# A nanobody against *Rhodococcus* uroporphyrin-III C-methyltransferase

A loop tryptophan, with its broad indole ring, was the most distinctive residue of the site that a nanobody was designed to recognize on uroporphyrin-III C-methyltransferase from *Rhodococcus*. All structures and binding effects described here were inferred by computation, not observed.

Target sequence, possibly a single domain: MGPIELVRAYDARGTKKTSPTFLVDRLWPRGIAKADLDCDAWIKEVAPSTQLRTWFGHQADRFPEFRTRYLQELDTNRAAAQPIVEAARNGTVVLLYSAKDLEHNQAVVLREWISNQF

Starting nanobody: QVQLQESGGGLVQPGGSLRLSCAASGDLSDIQFEGWYRQAPGHQRELVAVKFYKGFEIYTESVKGRFTISRDNARKMVYLQMNSLKPEDTAVYYCNAPLFSTVGGEPYNSNYWGQGTQVTVSS

Predicted complex (target, then binder):
């Protein structure tokens, strides 16, 4: 399994990707045009459910429960993540996300989940 | 709107081959990738193979070296060549084409699936 790099979409805007790159937000990052974000796919089905995302509300103190519930969602919808898992098996993968908190966001949890599939 | 139609499924002996076809119609200008998934009774739908518009391909480990995804852009067809078939490959196979588009100024992701084609591998 190659490295799974987490990059904010706003930091990737206007740059060329060098590895398989996936946007893993349920909502498109506000203010970024489609042409300005170089990614292989927007896989919104892998993102937390709307209910879970809304409940979490970017509140860092809710992250432990968010992590537990999001891991459960991933286990029940493995098909959505499979393109990313198989890409990671073959080399470096980049996950793009829009959250400002670099440590308490869904991409951190998704990386953990993908790593555990190996 | 996009329509996907699979064909080429059937009954085959172990070790045999089948070629699945997926015909796509409608507005395909925003396709992100095209792929094949399968679902056996009592199991979640699982990835088989994906061909991204930017050219790379991925395969689930159990089919590597046996299955090949390919695309005919002129005919708007995606194929899955399945060789050395095993009973474990028995499933309904679905063609999938997620699209990216903007409607009303917001990007919109549509996820189209075909109706499925049955592949049965029996001894």
């Amino acid at each position: 399994m190659g490295p799974i790099e987490l990059v904010r979409a706003y930091d990737a805007r206007g740059t060329k990707k060098t590895s398989p790159t996936f946007l893993v937000d349920r909502l498109w990052p506000r203010g970024i045009a489609k042409a300005d974000l170089d990614c292989d796919a927007w896989i919104k089905e892998v993102a937390p459910s709307t209910q879970l995302r809304t409940w979490f509300g970017h509140q860092a103190d809710r992250f432990p429960e968010f992590r537990t519930r999001y891991l459960q969602e991933l286990d029940t919808n493995r098909a959505a993540a499979q393109p990313i898992v198989e890409a990671a098996r073959n080399g470096t993968v980049v996950l793009l996300y829009s959250a400002k908190d670099l440590e308490h966001n869904q991409a951190v949890v998704l990386r953990e989940w993908i790593s555990n599939q190996f | 709107q996009v329509q996907l139609q699979e064909s080429g499924g059937g009954l085959v002996q172990p070790g045999g081959s089948l070629r699945l076809s997926c015909a796509a119609s409608g507005d395909l200008s925003d396709i992100q990738f095209e792929g094949w998934y399968r679902q056996a009774p009592g199991h979640q739908r699982e990835l088989v193979a994906v061909k991204f518009y930017k050219g790379f391909e991925i395969y689930t480990e159990s089919v590597k070296g046996r299955f090949t995804i390919s695309r005919d852009n002129a005919r708007k067809m995606v194929y899955l060549q399945m060789n050395s078939l095993k009973p474990e490959d028995t499933a309904v196979y679905y063609c999938n084409a997620p699209l990216f588009s903007t409607v009303g100024g917001e990007p919109y992701n549509s996820n189209y699936w075909g109706q499925g084609t049955q592949v049965t591998v029996s001894s």

Residues were numbered sequentially along each chain, without an antibody numbering scheme. The tryptophan, Trp42, lay near the target's Trp28 and Lys34, facing the nanobody's CDR1 and CDR3 loops. CDR2 and the framework reached across Phe22 and Asp40 to the helical stretch around Pro83. Each trial made one or two substitutions in the best nanobody so far, called the parent sequence.

## Trial 1: Ile58Asp

Ile58, in CDR2, rested against the target's Glu86 and Ala87. Put simply, Ile58Asp was predicted to make the nanobody stick less tightly, and it was dropped. No reliable binding geometry emerged. Aspartate probably suited the spot poorly because it removed a nonpolar surface and set a negative charge beside a glutamate.

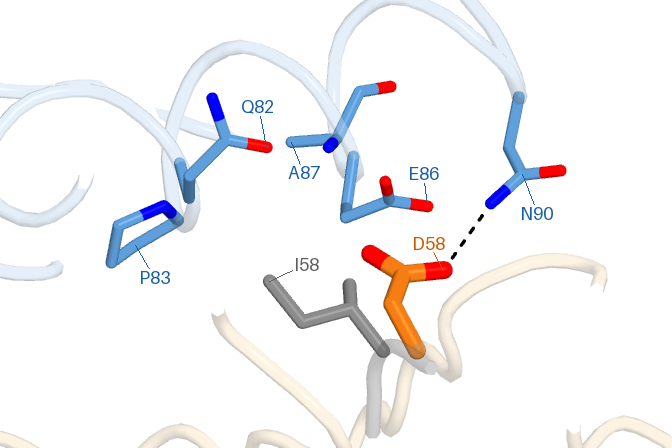
Ile58Asp beside target Gln82, Pro83, Glu86, Ala87 and Asn90, with the old side chain gray, the new one orange and the target's residues blue. Only one of the repeated predictions is pictured each time, with dashes for its possible hydrogen bonds; a bond that most other predictions lack is treated as absent in the text.

## Trial 2: Phe33Val and Asn111Ser

Phe33, in CDR1, leaned on the target's Ala41, while Asn111, in CDR3, only grazed Glu45. The variant's predicted affinity sank far below that of the parent sequence, which was kept. The complex could not be modelled with confidence. Valine may have been too short to replace the ring, although the two substitutions were not tested separately.

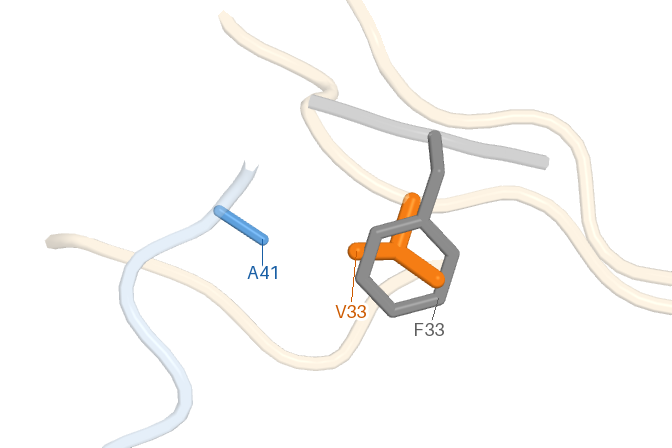
Phe33Val with target Ala41.

## Trial 3: Phe33Tyr and Asn109Thr

Phe33Tyr added a hydroxyl to the ring beside the target's Ala41. Asn109, in CDR3, touched the target's Trp42 and Lys44 and formed hydrogen bonds with both. The variant's modelled grip was tighter than before, and it became the parent sequence. Tyr33 kept the Ala41 contact, while Thr109 lay against Trp42 without the asparagine's hydrogen bonds. Those bonds thus seemed dispensable, but the contacts did not explain the gain or assign it to either substitution.

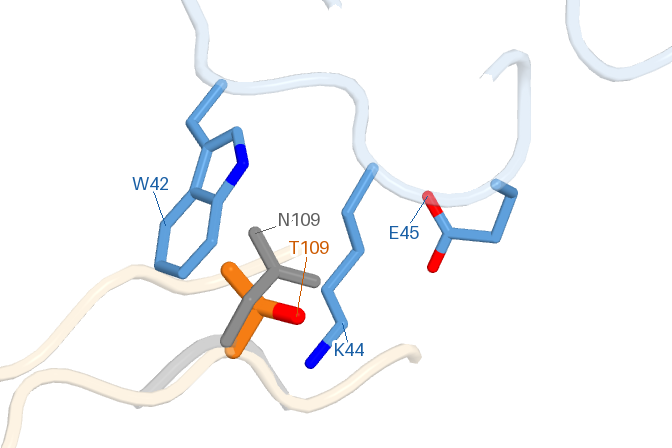
Asn109Thr with target Trp42, Lys44 and Glu45.

## Trial 4: Phe52Val and Pro107Trp

Phe52, in CDR2, met the target's Phe22 and Asp40, and Pro107, in CDR3, sat against Trp28 and Trp42. Together, Phe52Val and Pro107Trp greatly weakened predicted binding, and neither was retained. No dependable arrangement of the chains was found. Valine may have left a gap beside Phe22, or the bulky tryptophan may have crowded a place that suited the compact proline.

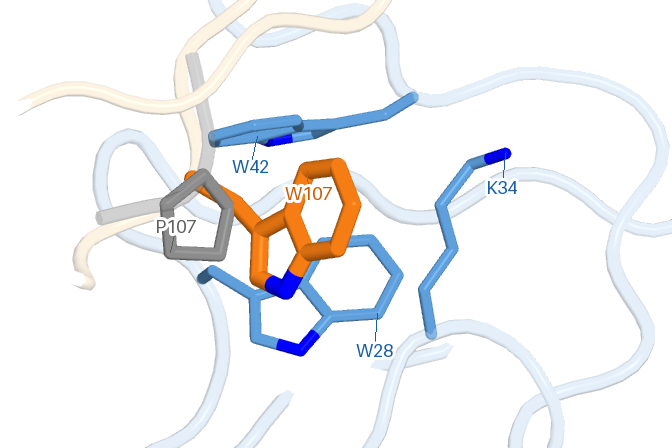
Pro107Trp with target Trp28, Lys34 and Trp42.

## Trial 5: Gln32Met

Gln32, in CDR1, touched the target's Ala41 and hydrogen-bonded to the backbone of Trp42. Gln32Met was expected to make the nanobody hold less tightly, so glutamine stayed. Methionine contacted both residues but lacked the hydrogen bond. New framework contacts with the target's Asp75, Thr76 and Ala79 did not compensate. The likely cost was a target backbone group left without its polar partner.

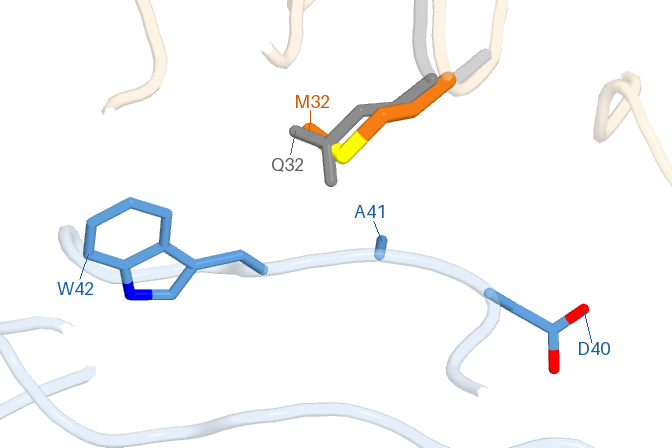
Gln32Met with target Asp40, Ala41 and Trp42.

## Trial 6: Phe52Tyr and Phe56Leu

Both CDR2 rings bordered the target's Asp40, with Phe52 also touching Phe22 and Phe56 touching Pro20. The variant's computed affinity fell below that of the parent sequence, and it was set aside. Tyr52 kept its neighbours and added Ala41, but Leu56 reached only Pro20, and the nanobody's Ile58 lost touch with Pro83. Thinner packing could have been responsible, as could an awkwardly placed hydroxyl.

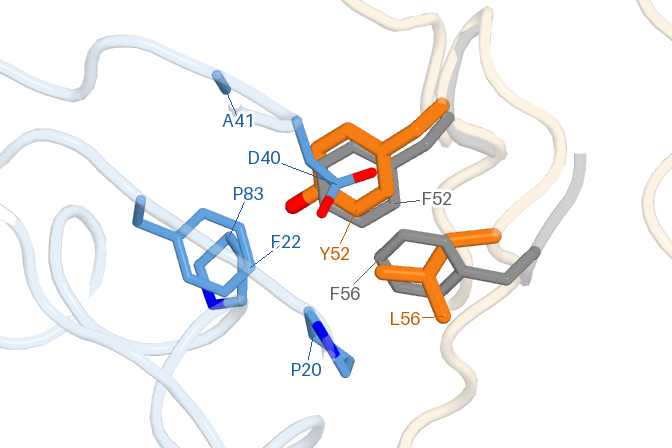
Phe52Tyr and Phe56Leu with target Pro20, Phe22, Asp40, Ala41 and Pro83.

## Trial 7: Phe52Leu and Phe100Tyr

Phe52 adjoined the target's Phe22 and Asp40. Phe100, in CDR3, nestled among Trp28, Lys34 and Trp42, with its backbone hydrogen-bonded to Lys34. The variant's predicted grip was far looser, and the parent sequence stood. Its placement on the target remained uncertain. Leucine may have matched Phe22 less well than a flat ring, or tyrosine may have pushed a hydroxyl into nonpolar surroundings.

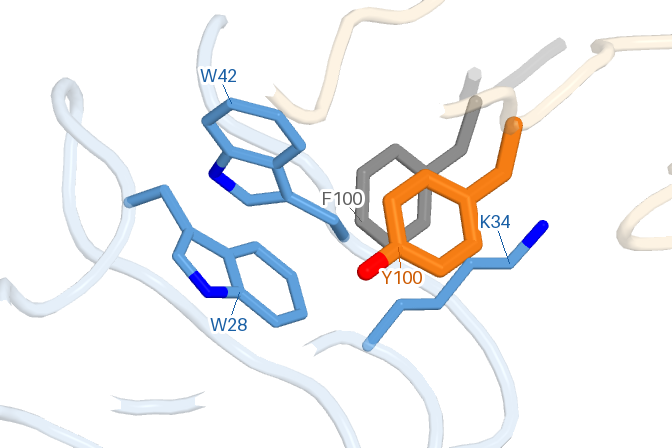
Phe100Tyr with target Trp28, Lys34 and Trp42.

## Trial 8: Phe100Leu

This trial changed only the CDR3 ring that lay among the target's Trp28, Lys34 and Trp42. Phe100Leu improved predicted binding and was carried forward. Leucine preserved all those contacts and the backbone hydrogen bond, although the nanobody's Thr102 lost its packing against Lys34. The tryptophans and the lysine's hydrocarbon stem apparently accepted an aliphatic partner too, but the contacts did not reveal why it did better here.

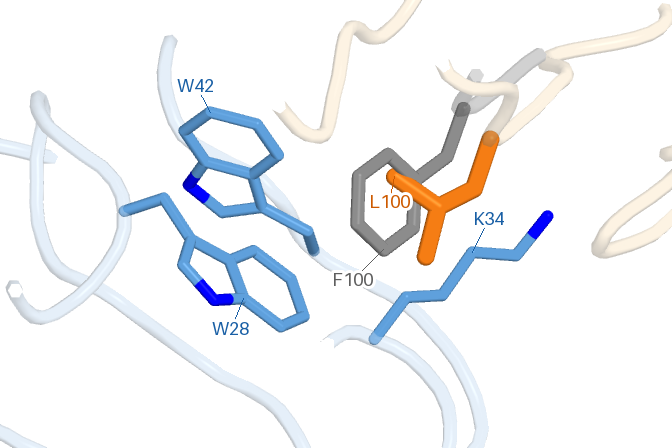
Phe100Leu with target Trp28, Lys34 and Trp42.

## Trial 9: Asp30Gly

Asp30, in CDR1, formed a salt bridge with the target's Lys34. In short, Asp30Gly was predicted to leave the nanobody sticking about as before, and aspartate was kept. Glycine made no lasting contact with the target. The bridge probably contributed little, as is common when water competes for both charges.

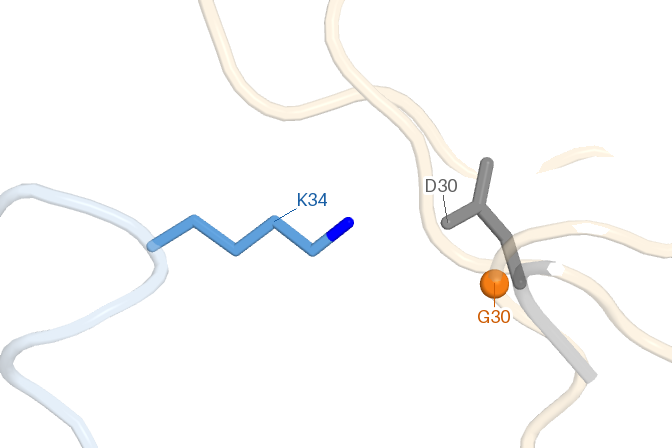
Asp30Gly with target Lys34.

## Trial 10: Tyr33Trp

Tyr33, in CDR1, lay against the target's Ala41. The Tyr33Trp variant's predicted affinity stayed roughly level with that of the parent sequence, so tyrosine remained. The indole touched Pro83 instead of Ala41, apparently trading one small nonpolar contact for another.

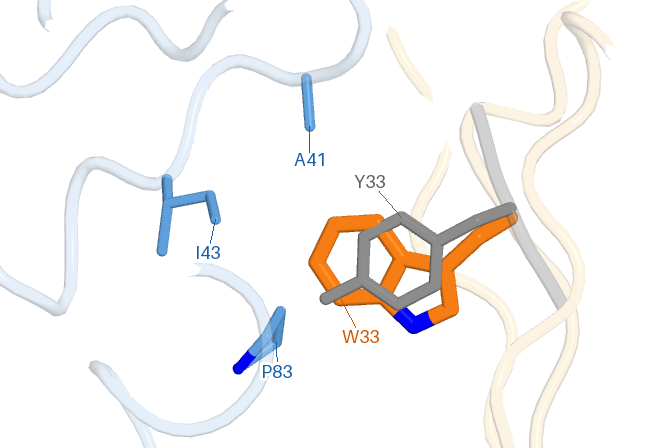
Tyr33Trp with target Ala41, Ile43 and Pro83.

## Trial 11: Ile58Met and Leu100Ser

Ile58 covered the target's Pro83, Glu86 and Ala87, while Leu100 filled the space among Trp28, Lys34 and Trp42. The variant's computed grip was much looser, and it was discarded. Met58 kept the same partners, but Ser100 left the tryptophans and hydrogen-bonded to the target's Lys44. The nanobody shifted, and CDR1 lost its contacts with Lys34 and Ala41. Removal of the hydrophobic side chain at position 100 was the likelier cause, though it was not isolated.

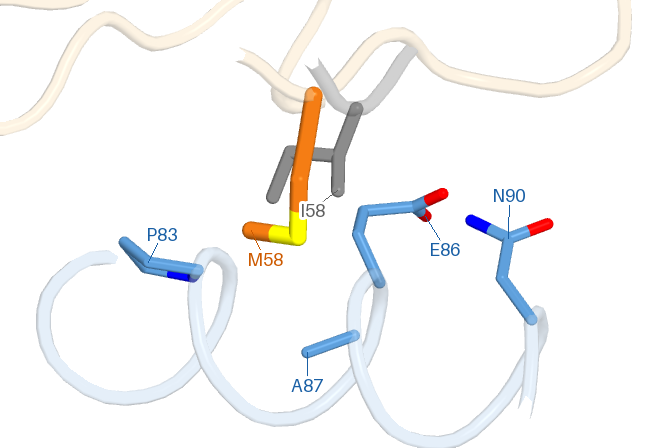
Ile58Met with target Pro83, Glu86, Ala87 and Asn90.

## Trial 12: Gln32Tyr

Gln32 still touched the target's Ala41 and hydrogen-bonded to the Trp42 backbone. Gln32Tyr sharply weakened modelled binding and was not adopted. Tyrosine lay against Trp42 but lost both the hydrogen bond and Ala41. As with methionine, contact with the tryptophan seemed a poor replacement for a well-placed amide.

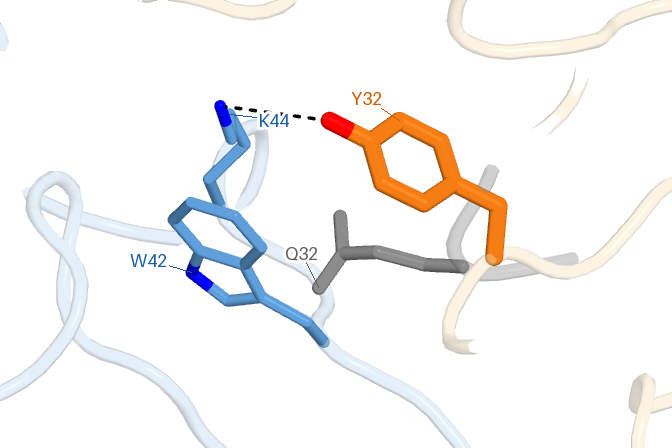
Gln32Tyr with target Trp42 and Lys44, the old binder laid onto the new pose.

## Trial 13: Thr109Ile

In the parent sequence, Thr109 rested on the target's Trp42 and Lys44. Thr109Ile was predicted to leave the nanobody holding about as tightly as before, and threonine was retained. Isoleucine, also branched at its β-carbon, touched the same residues. This suggested that the hydroxyl was not essential and that extra hydrocarbon added little.

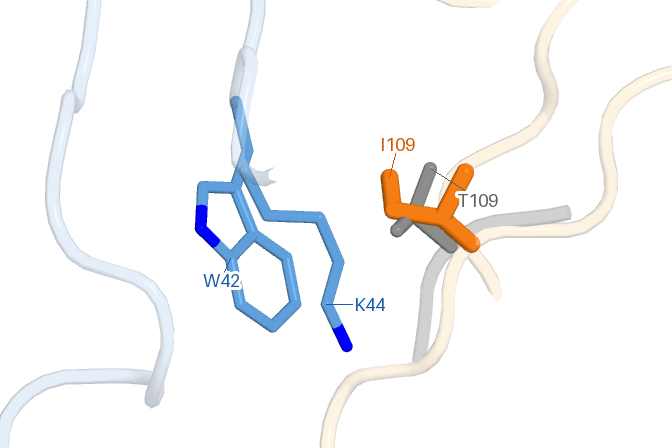
Thr109Ile with target Trp42 and Lys44.

## Trial 14: Leu100Gly and Thr102Asn

Leu100 contacted the target's Trp28, Lys34 and Trp42, whereas its CDR3 neighbour Thr102 only brushed Lys34. The variant's expected affinity dropped far below that of the parent sequence, which was kept. Both new residues merely skimmed the target, and the nanobody moved, losing the contacts of its Leu47 with Gln82 and Pro83 and of its Phe52 with Asp40. The resemblance to the serine variant pointed to the vacancy at position 100, although Asn102 may have contributed.

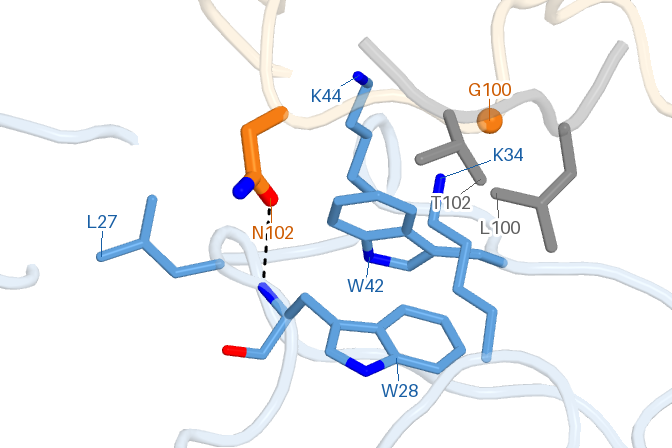
Leu100Gly and Thr102Asn with target Leu27, Trp28, Lys34, Trp42 and Lys44.

## Trial 15: Pro98Tyr

Pro98, in CDR3, had no persistent contact with the target. The Pro98Tyr variant's predicted grip was tighter, and it became the parent sequence. Tyrosine touched the target's Trp42 and Glu45 and hydrogen-bonded to both the Trp42 backbone and Glu45. A long side chain with a polar tip probably engaged surface that proline could not reach, outweighing the lost salt bridge between the nanobody's Glu61 and the target's Arg89.

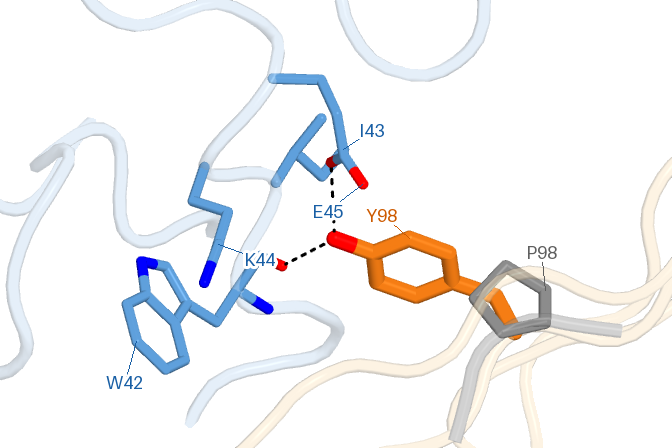
Pro98Tyr with target Trp42, Ile43, Lys44 and Glu45.

## Trial 16: Ile58Val and Leu100Phe

Ile58 lay along the target's Pro83, Glu86 and Ala87, and Leu100 sat among Trp28, Lys34 and Trp42. The paired substitutions improved computed binding, and both were kept. Val58 held Glu86 and Ala87 but not Pro83. Phe100 touched the same residues as leucine, without the backbone hydrogen bond. The nanobody's Tyr33 gained Ile43 and Pro83, and Tyr98 exchanged its packing against Trp42 for Ile43.

The smaller valine may have let these rings settle differently, but neither substitution could be credited alone. Since leucine had earlier outperformed phenylalanine, the preference at position 100 might have depended on the surrounding sequence.

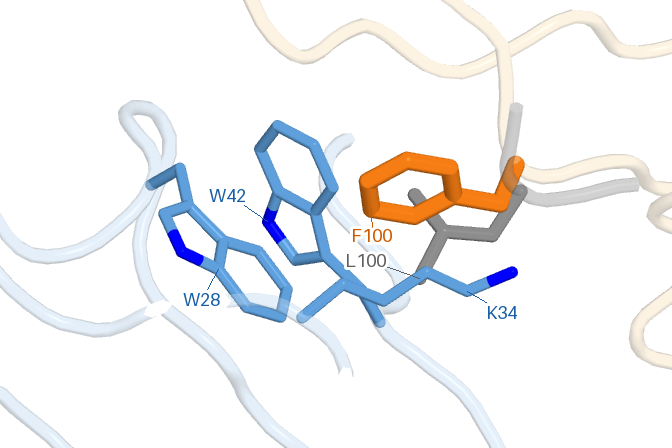
Leu100Phe with target Trp28, Lys34 and Trp42.

## The resulting design

The variant from trial 16 was the best overall, with a confidently modelled interface and far better predicted binding than the starting nanobody. It carried Phe33Tyr, Ile58Val, Pro98Tyr and Asn109Thr, with position 100 back to phenylalanine.

Final nanobody: QVQLQESGGGLVQPGGSLRLSCAASGDLSDIQYEGWYRQAPGHQRELVAVKFYKGFEVYTESVKGRFTISRDNARKMVYLQMNSLKPEDTAVYYCNAYLFSTVGGEPYTSNYWGQGTQVTVSS

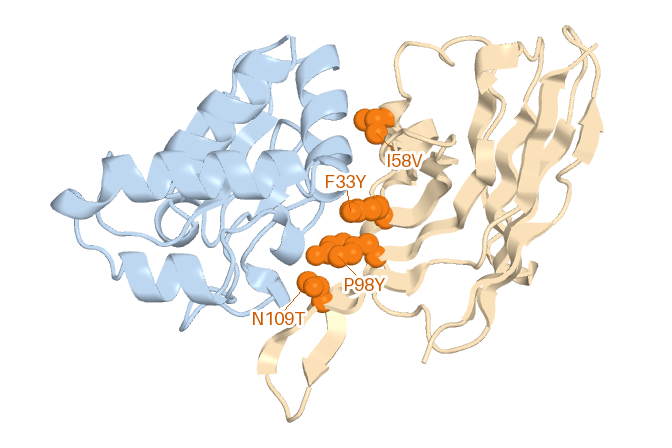
The final complex, with the target pale blue, the binder pale orange and the side chains that differ from the start as orange spheres.

## What this target wants from a binder

The predictions favored a sizeable hydrophobic side chain, leucine or phenylalanine, at binder position 100, among the target's Trp28, Lys34 and Trp42. Variants with serine or glycine there shifted and fared much worse. The target backbone around Trp42 was best served by polar partners: glutamine at binder position 32, rather than methionine or tyrosine, and tyrosine at 98, which also reached Glu45.

Elsewhere on the binder, the models favored an aromatic ring at 33 and a branched nonpolar residue at 58, with aspartate to be avoided beside the target's Glu86. Phe52, Phe56 and Pro107 appeared worth preserving, although they were changed only in paired substitutions. Position 109 accepted threonine or isoleucine, and the Asp30 salt bridge seemed expendable. Overall, the predictions favored nonpolar cover for the target's tryptophans, combined with hydrogen bonds to the backbone beside them.